Q: What chemical problem does this site on the UPF0033 domain-containing protein pose?

A: Its strands and loops mix exposed hydrocarbon with acidic and basic side chains, so a binder must cover greasy patches while accommodating nearby charges. All structures and binding outcomes here are computational estimates, and none has been measured.

Q: The target sequence is: MGNQDIKADETLDAFGLLCPIPIHLTDKRIREMKPGAILEVISDDDGIVKDMPAWCKSTGHKILSYKADSGLHKFYIRKQS

The starting nanobody, numbered sequentially rather than by an antibody scheme, is: QVQLVETGGGLVQAGGSLRLSCAASGNISSFYLIGWFRQAPGKQRELVAAIIRGDRTVYADSVKGRFTISRDNTKGSVYLQMNSLKPEDTAVYYCAAMTPGSSRTLLDYWGRGTQVTVSS

Structure prediction before any mutation:
Amino acid sequence: MGNQDIKADETLDAFGLLCPIPIHLTDKRIREMKPGAILEVISDDDGIVKDMPAWCKSTGHKILSYKADSGLHKFYIRKQS
Amino acid sequence: QVQLVETGGGLVQAGGSLRLSCAASGNISSFYLIGWFRQAPGKQRELVAAIIRGDRTVYADSVKGRFTISRDNTKGSVYLQMNSLKPEDTAVYYCAAMTPGSSRTLLDYWGRGTQVTVSS
Repeated sequence: MGNQDIKADETLDAFGLLCPIPIHLTDKRIREMKPGAILEVISDDDGIVKDMPAWCKSTGHKILSYKADSGLHKFYIRKQS
Repeated sequence: QVQLVETGGGLVQAGGSLRLSCAASGNISSFYLIGWFRQAPGKQRELVAAIIRGDRTVYADSVKGRFTISRDNTKGSVYLQMNSLKPEDTAVYYCAAMTPGSSRTLLDYWGRGTQVTVSS
């Protein structure tokens, strides 16, 4: 269960962008997706580690998975509504 | 089945240049990201430069203006031209690649690494 591979419906490239820009782009993209769809967000900004969970809590969207490696961050976010 | 092999590392004096090469055994265009990462003694591994979705390039702030990533689709190779090298650039440099759309790992393929040592 913990190692289940989750497939994303779309991928958002936020490389080279500092927060809050990756969050704004995530918000814009998710608004265009159907409820239940999964967005993969990829970032090289450490600020996303704090800002993405906060944004998800504020909006009600769910973080399904988070991976970090070598200064990169990958979030899987399910649109709730 | 994908293999990444780095070459071009070595010892160089500060201010010098090196060119790293990464030979990939697969179609480079199929990767979401292919690029260079480095790990200095006692430090976390970090992104240096990468090519994303074909032609978009990104660089760590510490190397902007000094390093250039490029690729040769005919040879299936990715290069890192490193100019104006500093002792702080001393590290093992790795070629790594990411395929899109899977939550199991972030970076799916790694080379063995090549040592770059910059003497002061």

In the binder's CDR3, S103 hydrogen-bonds to target D5, I6 and Y76, and L107 rests on target D69. Do S103→A and L107→A make a better or worse binder?

A: A far worse one, by prediction. No reliable pose emerges. Losing a hydroxyl and most of a leucine may unseat the loop, though their effects are inseparable here. The start remains the running best.

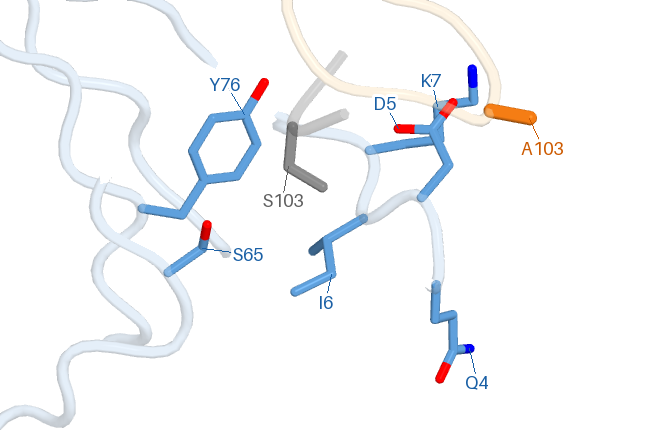
S103→A overlaid on the earlier pose near target D5, I6 and Y76, with the old side chain gray, the new orange and target residues blue. Throughout, dashed lines are the polar contacts of just the one model drawn; only those that persist from model to model count as bonds in the text.

Q: L33 in CDR1 touches target F15, and L106 in CDR3 lies against target K67, A68, D69 and L72 through K74. How would you classify binding with L33→Y and L106→F?

A: Essentially unchanged in the model. Y33 adds target D13 and I42, while binder Y32 loses I42, and F106 covers much the same patch. Contacts seem mostly redistributed, and neither mutation is kept.

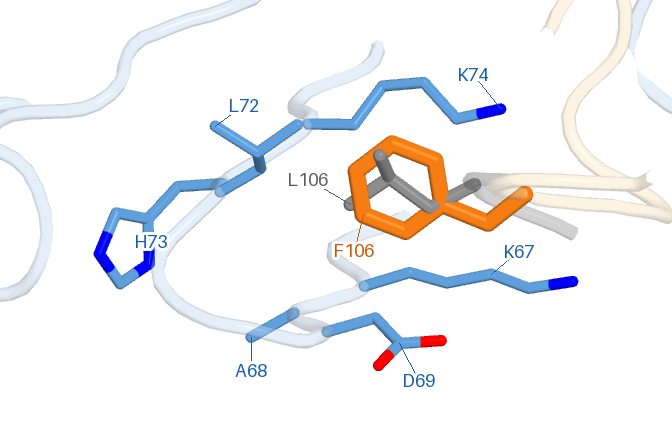
L106→F beside target K67, D69, L72 and K74.

Q: V58 in CDR2 touches target F15. Is V58→K an upgrade?

A: Yes, a predicted upgrade. K58 keeps F15 and forms a salt bridge with target D44, so lysine's hydrocarbon stem and charged tip probably both contribute. This mutant becomes the running best.

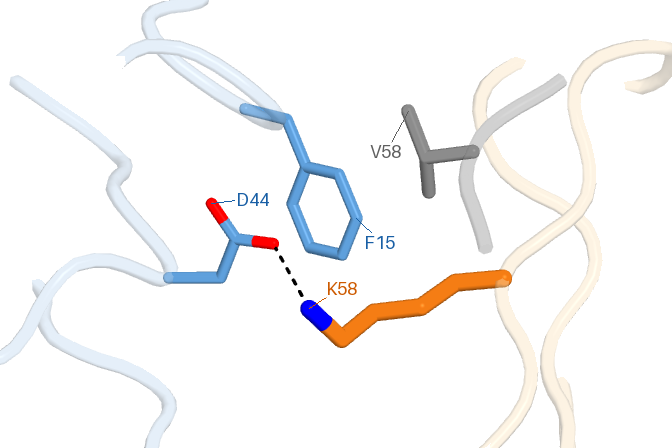
V58→K with target F15 and D44.

Q: Y32 in CDR1 now hydrogen-bonds to target D13 and packs against D13, F15 and I42. Where does Y32→F rank against the running best?

A: Above it, as computed, so it is carried forward. F32 keeps all that packing without the hydrogen bond. Perhaps the hydroxyl's bond does not repay the cost of shedding its water.

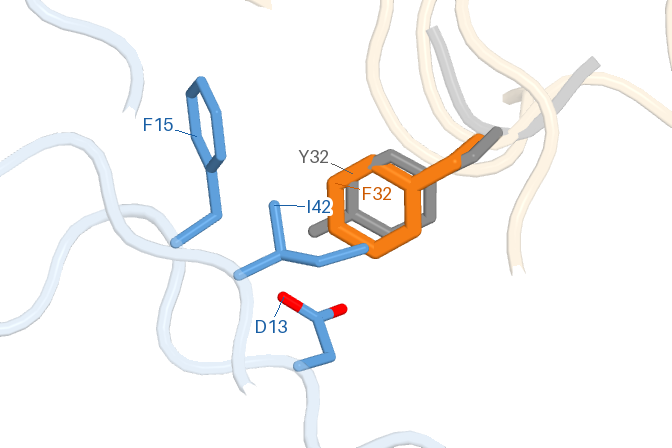
Y32→F with target D13, F15 and I42.

Q: T99 in CDR3 only grazes target K74. Would I regret ordering T99→Q?

A: Not really; predicted binding is about the same. Glutamine is equally peripheral, which likely explains it. T99 stays.

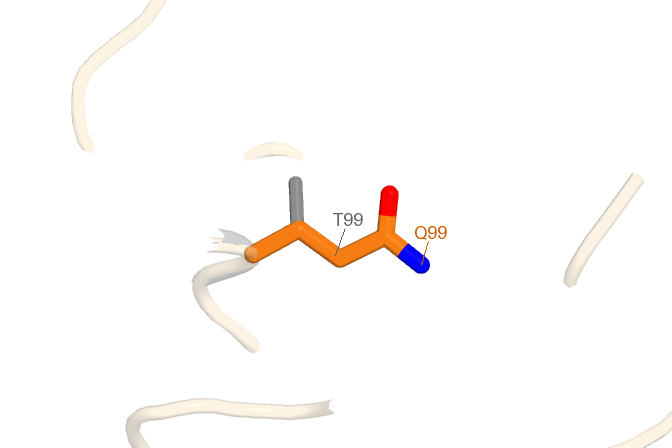
T99→Q, with no target residue close enough to draw.

Q: L106 lies against target K67, A68, D69, L72 and K74. Is L106→H positive, negative or null for affinity?

A: Strongly negative, the prediction says. Histidine keeps those contacts and adds hydrogen bonds to the target backbone at D69 and L72. Burying a polar ring may cost more than those bonds return.

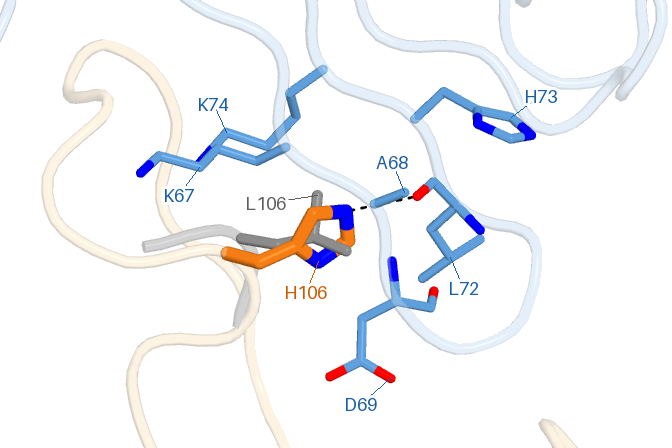
L106→H among target K67, D69, L72 and K74.

Q: Nearby, R104 touches target D5 and bonds to it through its backbone. Does R104→Y, with L106→F at the patch just described, give a better or worse binder?

A: A worse one, as modelled. Y104 keeps D5 and reaches target N3, and F106 adds target H73, but binder L33 loses target L72 and binder L107 loses target D69. Removing a positive charge near D5 could matter, though neither mutation is isolated.

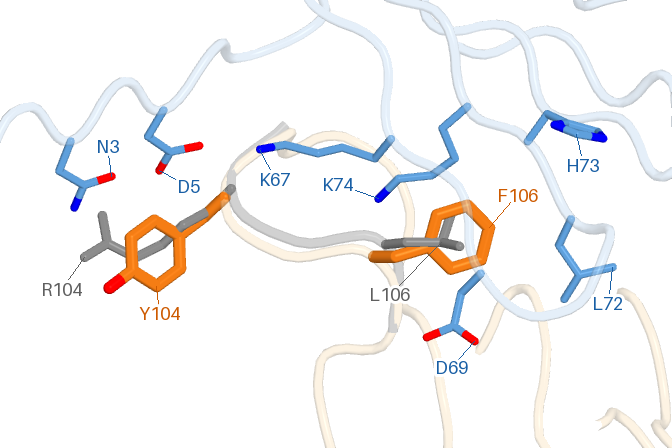
R104→Y and L106→F with target N3, D5, D69 and L72.

Q: F32 covers target D13, F15 and I42, while K58 touches target F15 and pairs with D44. Do F32→R and K58→E increase binding, decrease it or leave it unchanged?

A: They decrease predicted binding sharply, and the pose shifts. R32 forms salt bridges with target D13 and E40 but gives up the ring's packing, while E58 puts negative charge beside D44. Either could be responsible.

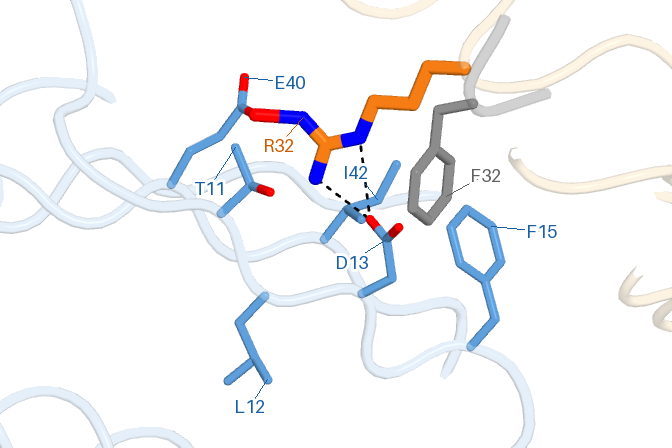
F32→R near target D13, F15, E40 and I42.

Q: G101 in CDR3 bonds through its backbone to target A8 and E40. Is G101→I an upgrade?

A: No, a computed downgrade. Isoleucine keeps both bonds, adds one to target Y76 and touches target K7, so contacts do not explain it. The loop may need glycine's conformational freedom.

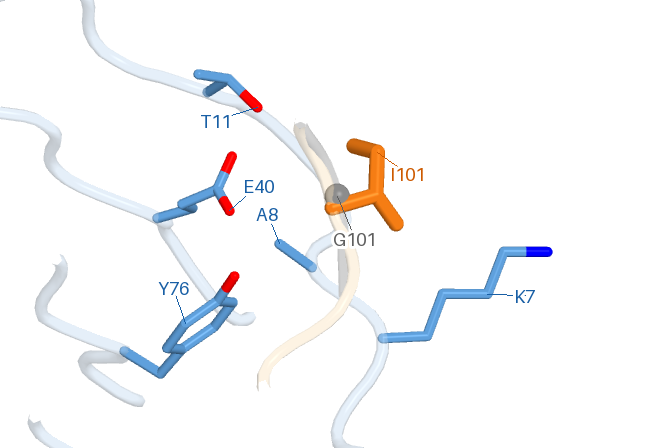
G101→I with target K7, A8, E40 and Y76.

Q: P100 in CDR3 skims target T11 and E40, and L106 still meets target K67, A68, D69, L72 and K74. How does the mutant with P100→S and L106→V rank?

A: Above the running best in the prediction, and it takes over. S100 remains marginal and V106 loses K74, but binder L47, M98 and L107 all gain contact with target L72. A smaller side chain or a freer loop may let them settle closer; the credit cannot be divided.

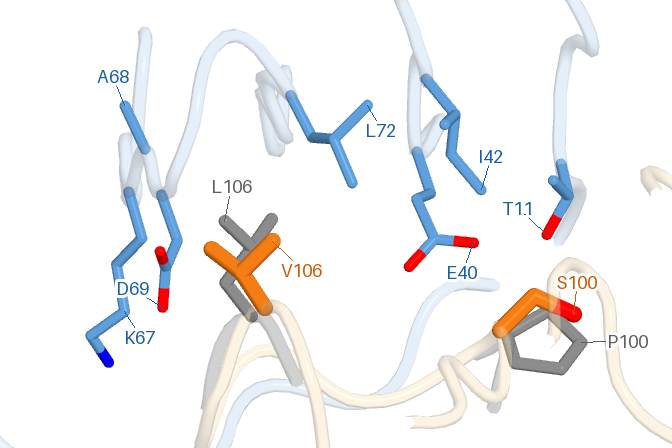
P100→S and L106→V with target T11, E40, D69 and L72.

Q: In CDR3, S102 hydrogen-bonds to target D5 and, through its backbone, Y76, while T105's backbone bonds to target K74. Would I regret S102→A with T105→R?

A: Not really; expected binding is comparable. Both backbone bonds survive, which may make the lost bond to D5 affordable. The running best stands.

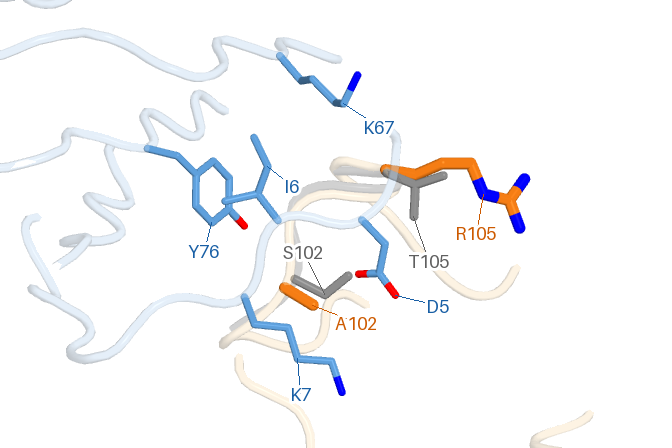
S102→A and T105→R near target D5, K67 and Y76.

Q: M98 in CDR3 packs against target I42, L72 and K74. How do you rate M98→V for affinity?

A: Negative, most likely, going by the model. Valine loses I42 and scarcely reaches the others. Binder L33, L47 and L107 also lose L72, despite a new salt bridge from binder D108 to K74. Methionine's length apparently supports this cluster.

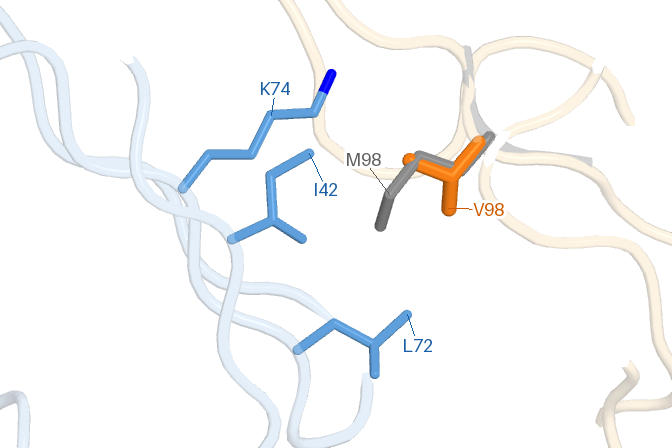
M98→V with target I42, L72 and K74.

Q: L107 rests on target D69 and L72. Does L107→E make a better or worse binder?

A: A much worse one, computationally, with no dependable pose. A carboxylate would plausibly repel D69 and make a poor partner for L72.

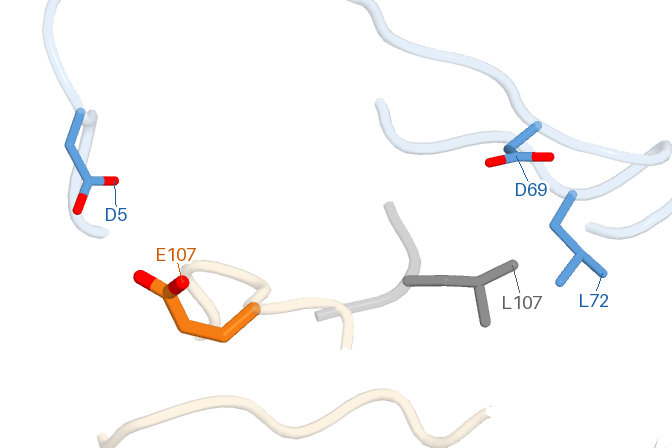
L107→E overlaid on the earlier pose near target D69 and L72.

Q: D108 in CDR3 just brushes target K74. How would you classify D108→E?

A: Predicted binding is roughly unchanged. Glutamate finds no lasting contact, suggesting an edge position, although binder R53 gains a salt bridge with target D13. D108 stays.

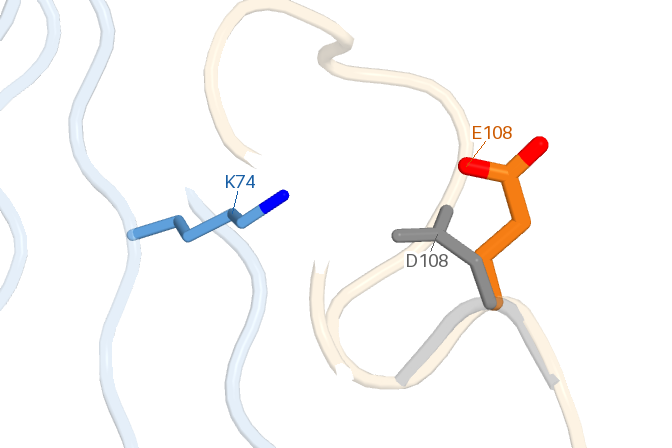
D108→E with target K74.

Q: S100 skims target T11, E40 and I42, while S103 hydrogen-bonds to target D5, I6, K67 and Y76. Is S100→Y with S103→L an upgrade?

A: No, a large predicted downgrade. Y100 touches T11, and L103 packs against target I6, S65 and Y76, but the hydrogen bonds at 103 vanish. That loss is a plausible cause, though tyrosine's bulk may contribute.

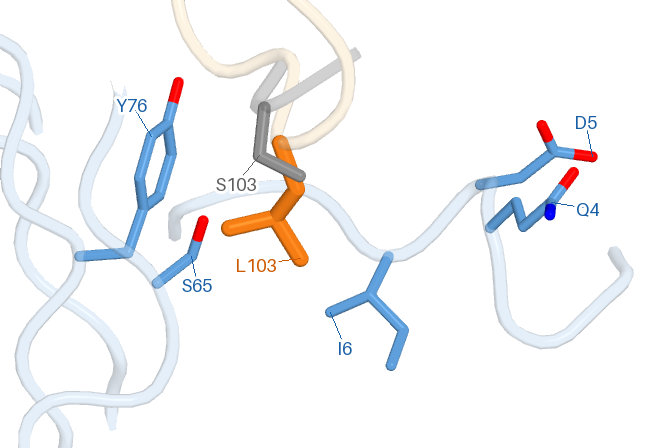
S103→L with target D5, I6, S65 and Y76.

Q: M98 spans target I42, L72 and K74, and G101 bonds to target A8 and E40. Where do M98→S and G101→L together rank?

A: Far below the running best, as modelled. S98 hardly reaches K74, while L101 loses both bonds and only grazes target D5. Both may hurt, given the earlier single mutations at these positions.

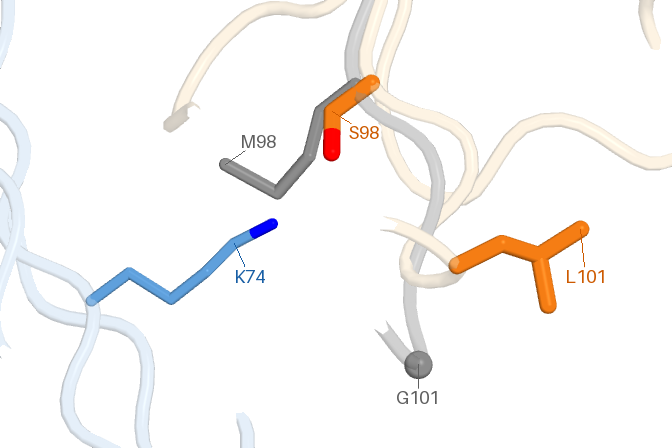
M98→S and G101→L near target K74, with the old binder overlaid on the new pose.

Q: Would I regret L107→F, where leucine meets target D69 and L72?

A: Probably; predicted binding gets worse. The ring keeps both contacts, but binder F37 and L47 lose L72, and binder K58 loses its packing against target D44. Extra bulk may displace neighbors, so shape seems to matter alongside hydrophobicity.

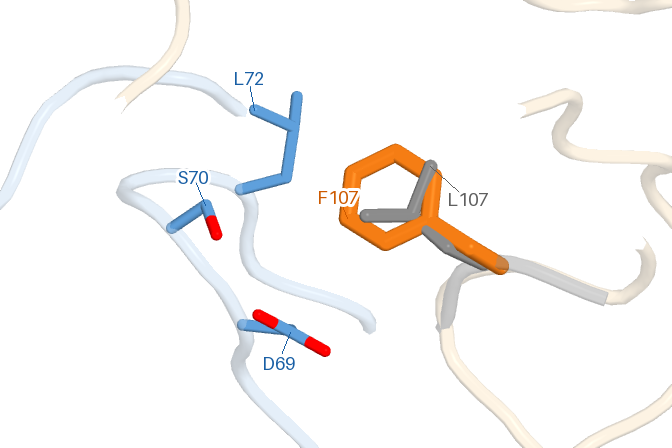
L107→F with target D69, S70 and L72.

Q: T105 bonds to target K74 through its backbone. How do you rate T105→Y?

A: Most likely null for computed affinity. The bond persists, as it does with arginine, suggesting that the side chain matters little. T105 stays.

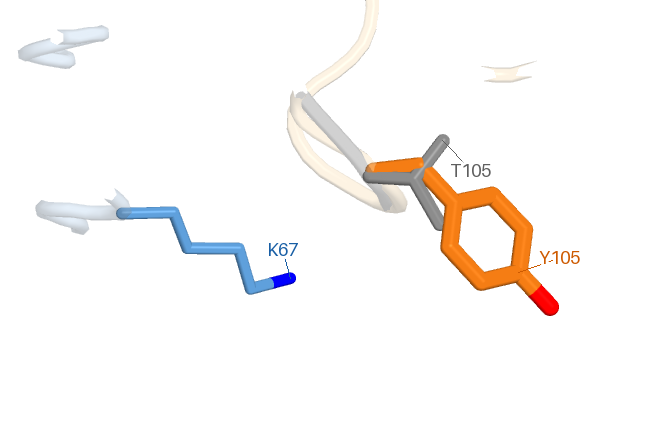
T105→Y near target K67.

Q: T99's backbone now also bonds to target K74. Does T99→E make a better or worse binder?

A: Neither; it stays comparable in the prediction. Glutamate keeps that bond and adds no salt bridge. Like glutamine, it seems to offer nothing extra, so T99 stays.

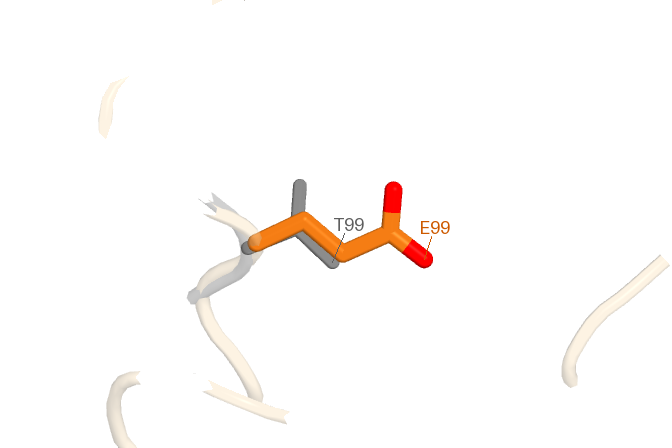
T99→E, with no target residue close enough to draw.

Q: Which design is best overall?

A: The one carrying Y32→F, V58→K, P100→S and L106→V, which is predicted to bind far better than the start, with a confidently modelled interface. Its sequence is: QVQLVETGGGLVQAGGSLRLSCAASGNISSFFLIGWFRQAPGKQRELVAAIIRGDRTKYADSVKGRFTISRDNTKGSVYLQMNSLKPEDTAVYYCAAMTSGSSRTVLDYWGRGTQVTVSS

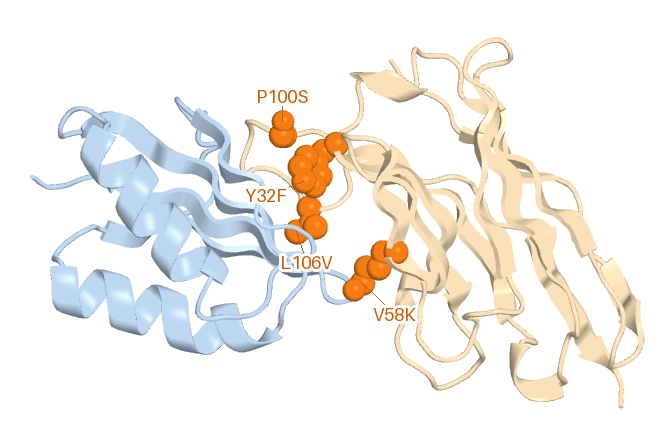
The final complex, with the target pale blue, the binder pale orange and the changed side chains as orange spheres.

Q: What does this target want from a binder?

A: The predictions favor nonpolar cover with matching charges alongside. Binder F32 covers target F15 and I42. Target L72 sits among binder L33, F37, L47, M98, V106 and L107, with a long side chain favored at 98 and aliphatic ones at 106 and 107. Binder K58 pairs with target D44, while R45 and R56, never varied, pair with target D69 and D13.

CDR3 supplies hydrogen bonds, largely through its backbone, and the models favor keeping G101 and S103. Binder positions 99, 105 and 108 tolerate the substitutions tried. The predictions argue against acids facing target D44 or D69, histidine at 106, a shortened 98, and added bulk at 101 or 107, even when new contacts come with them.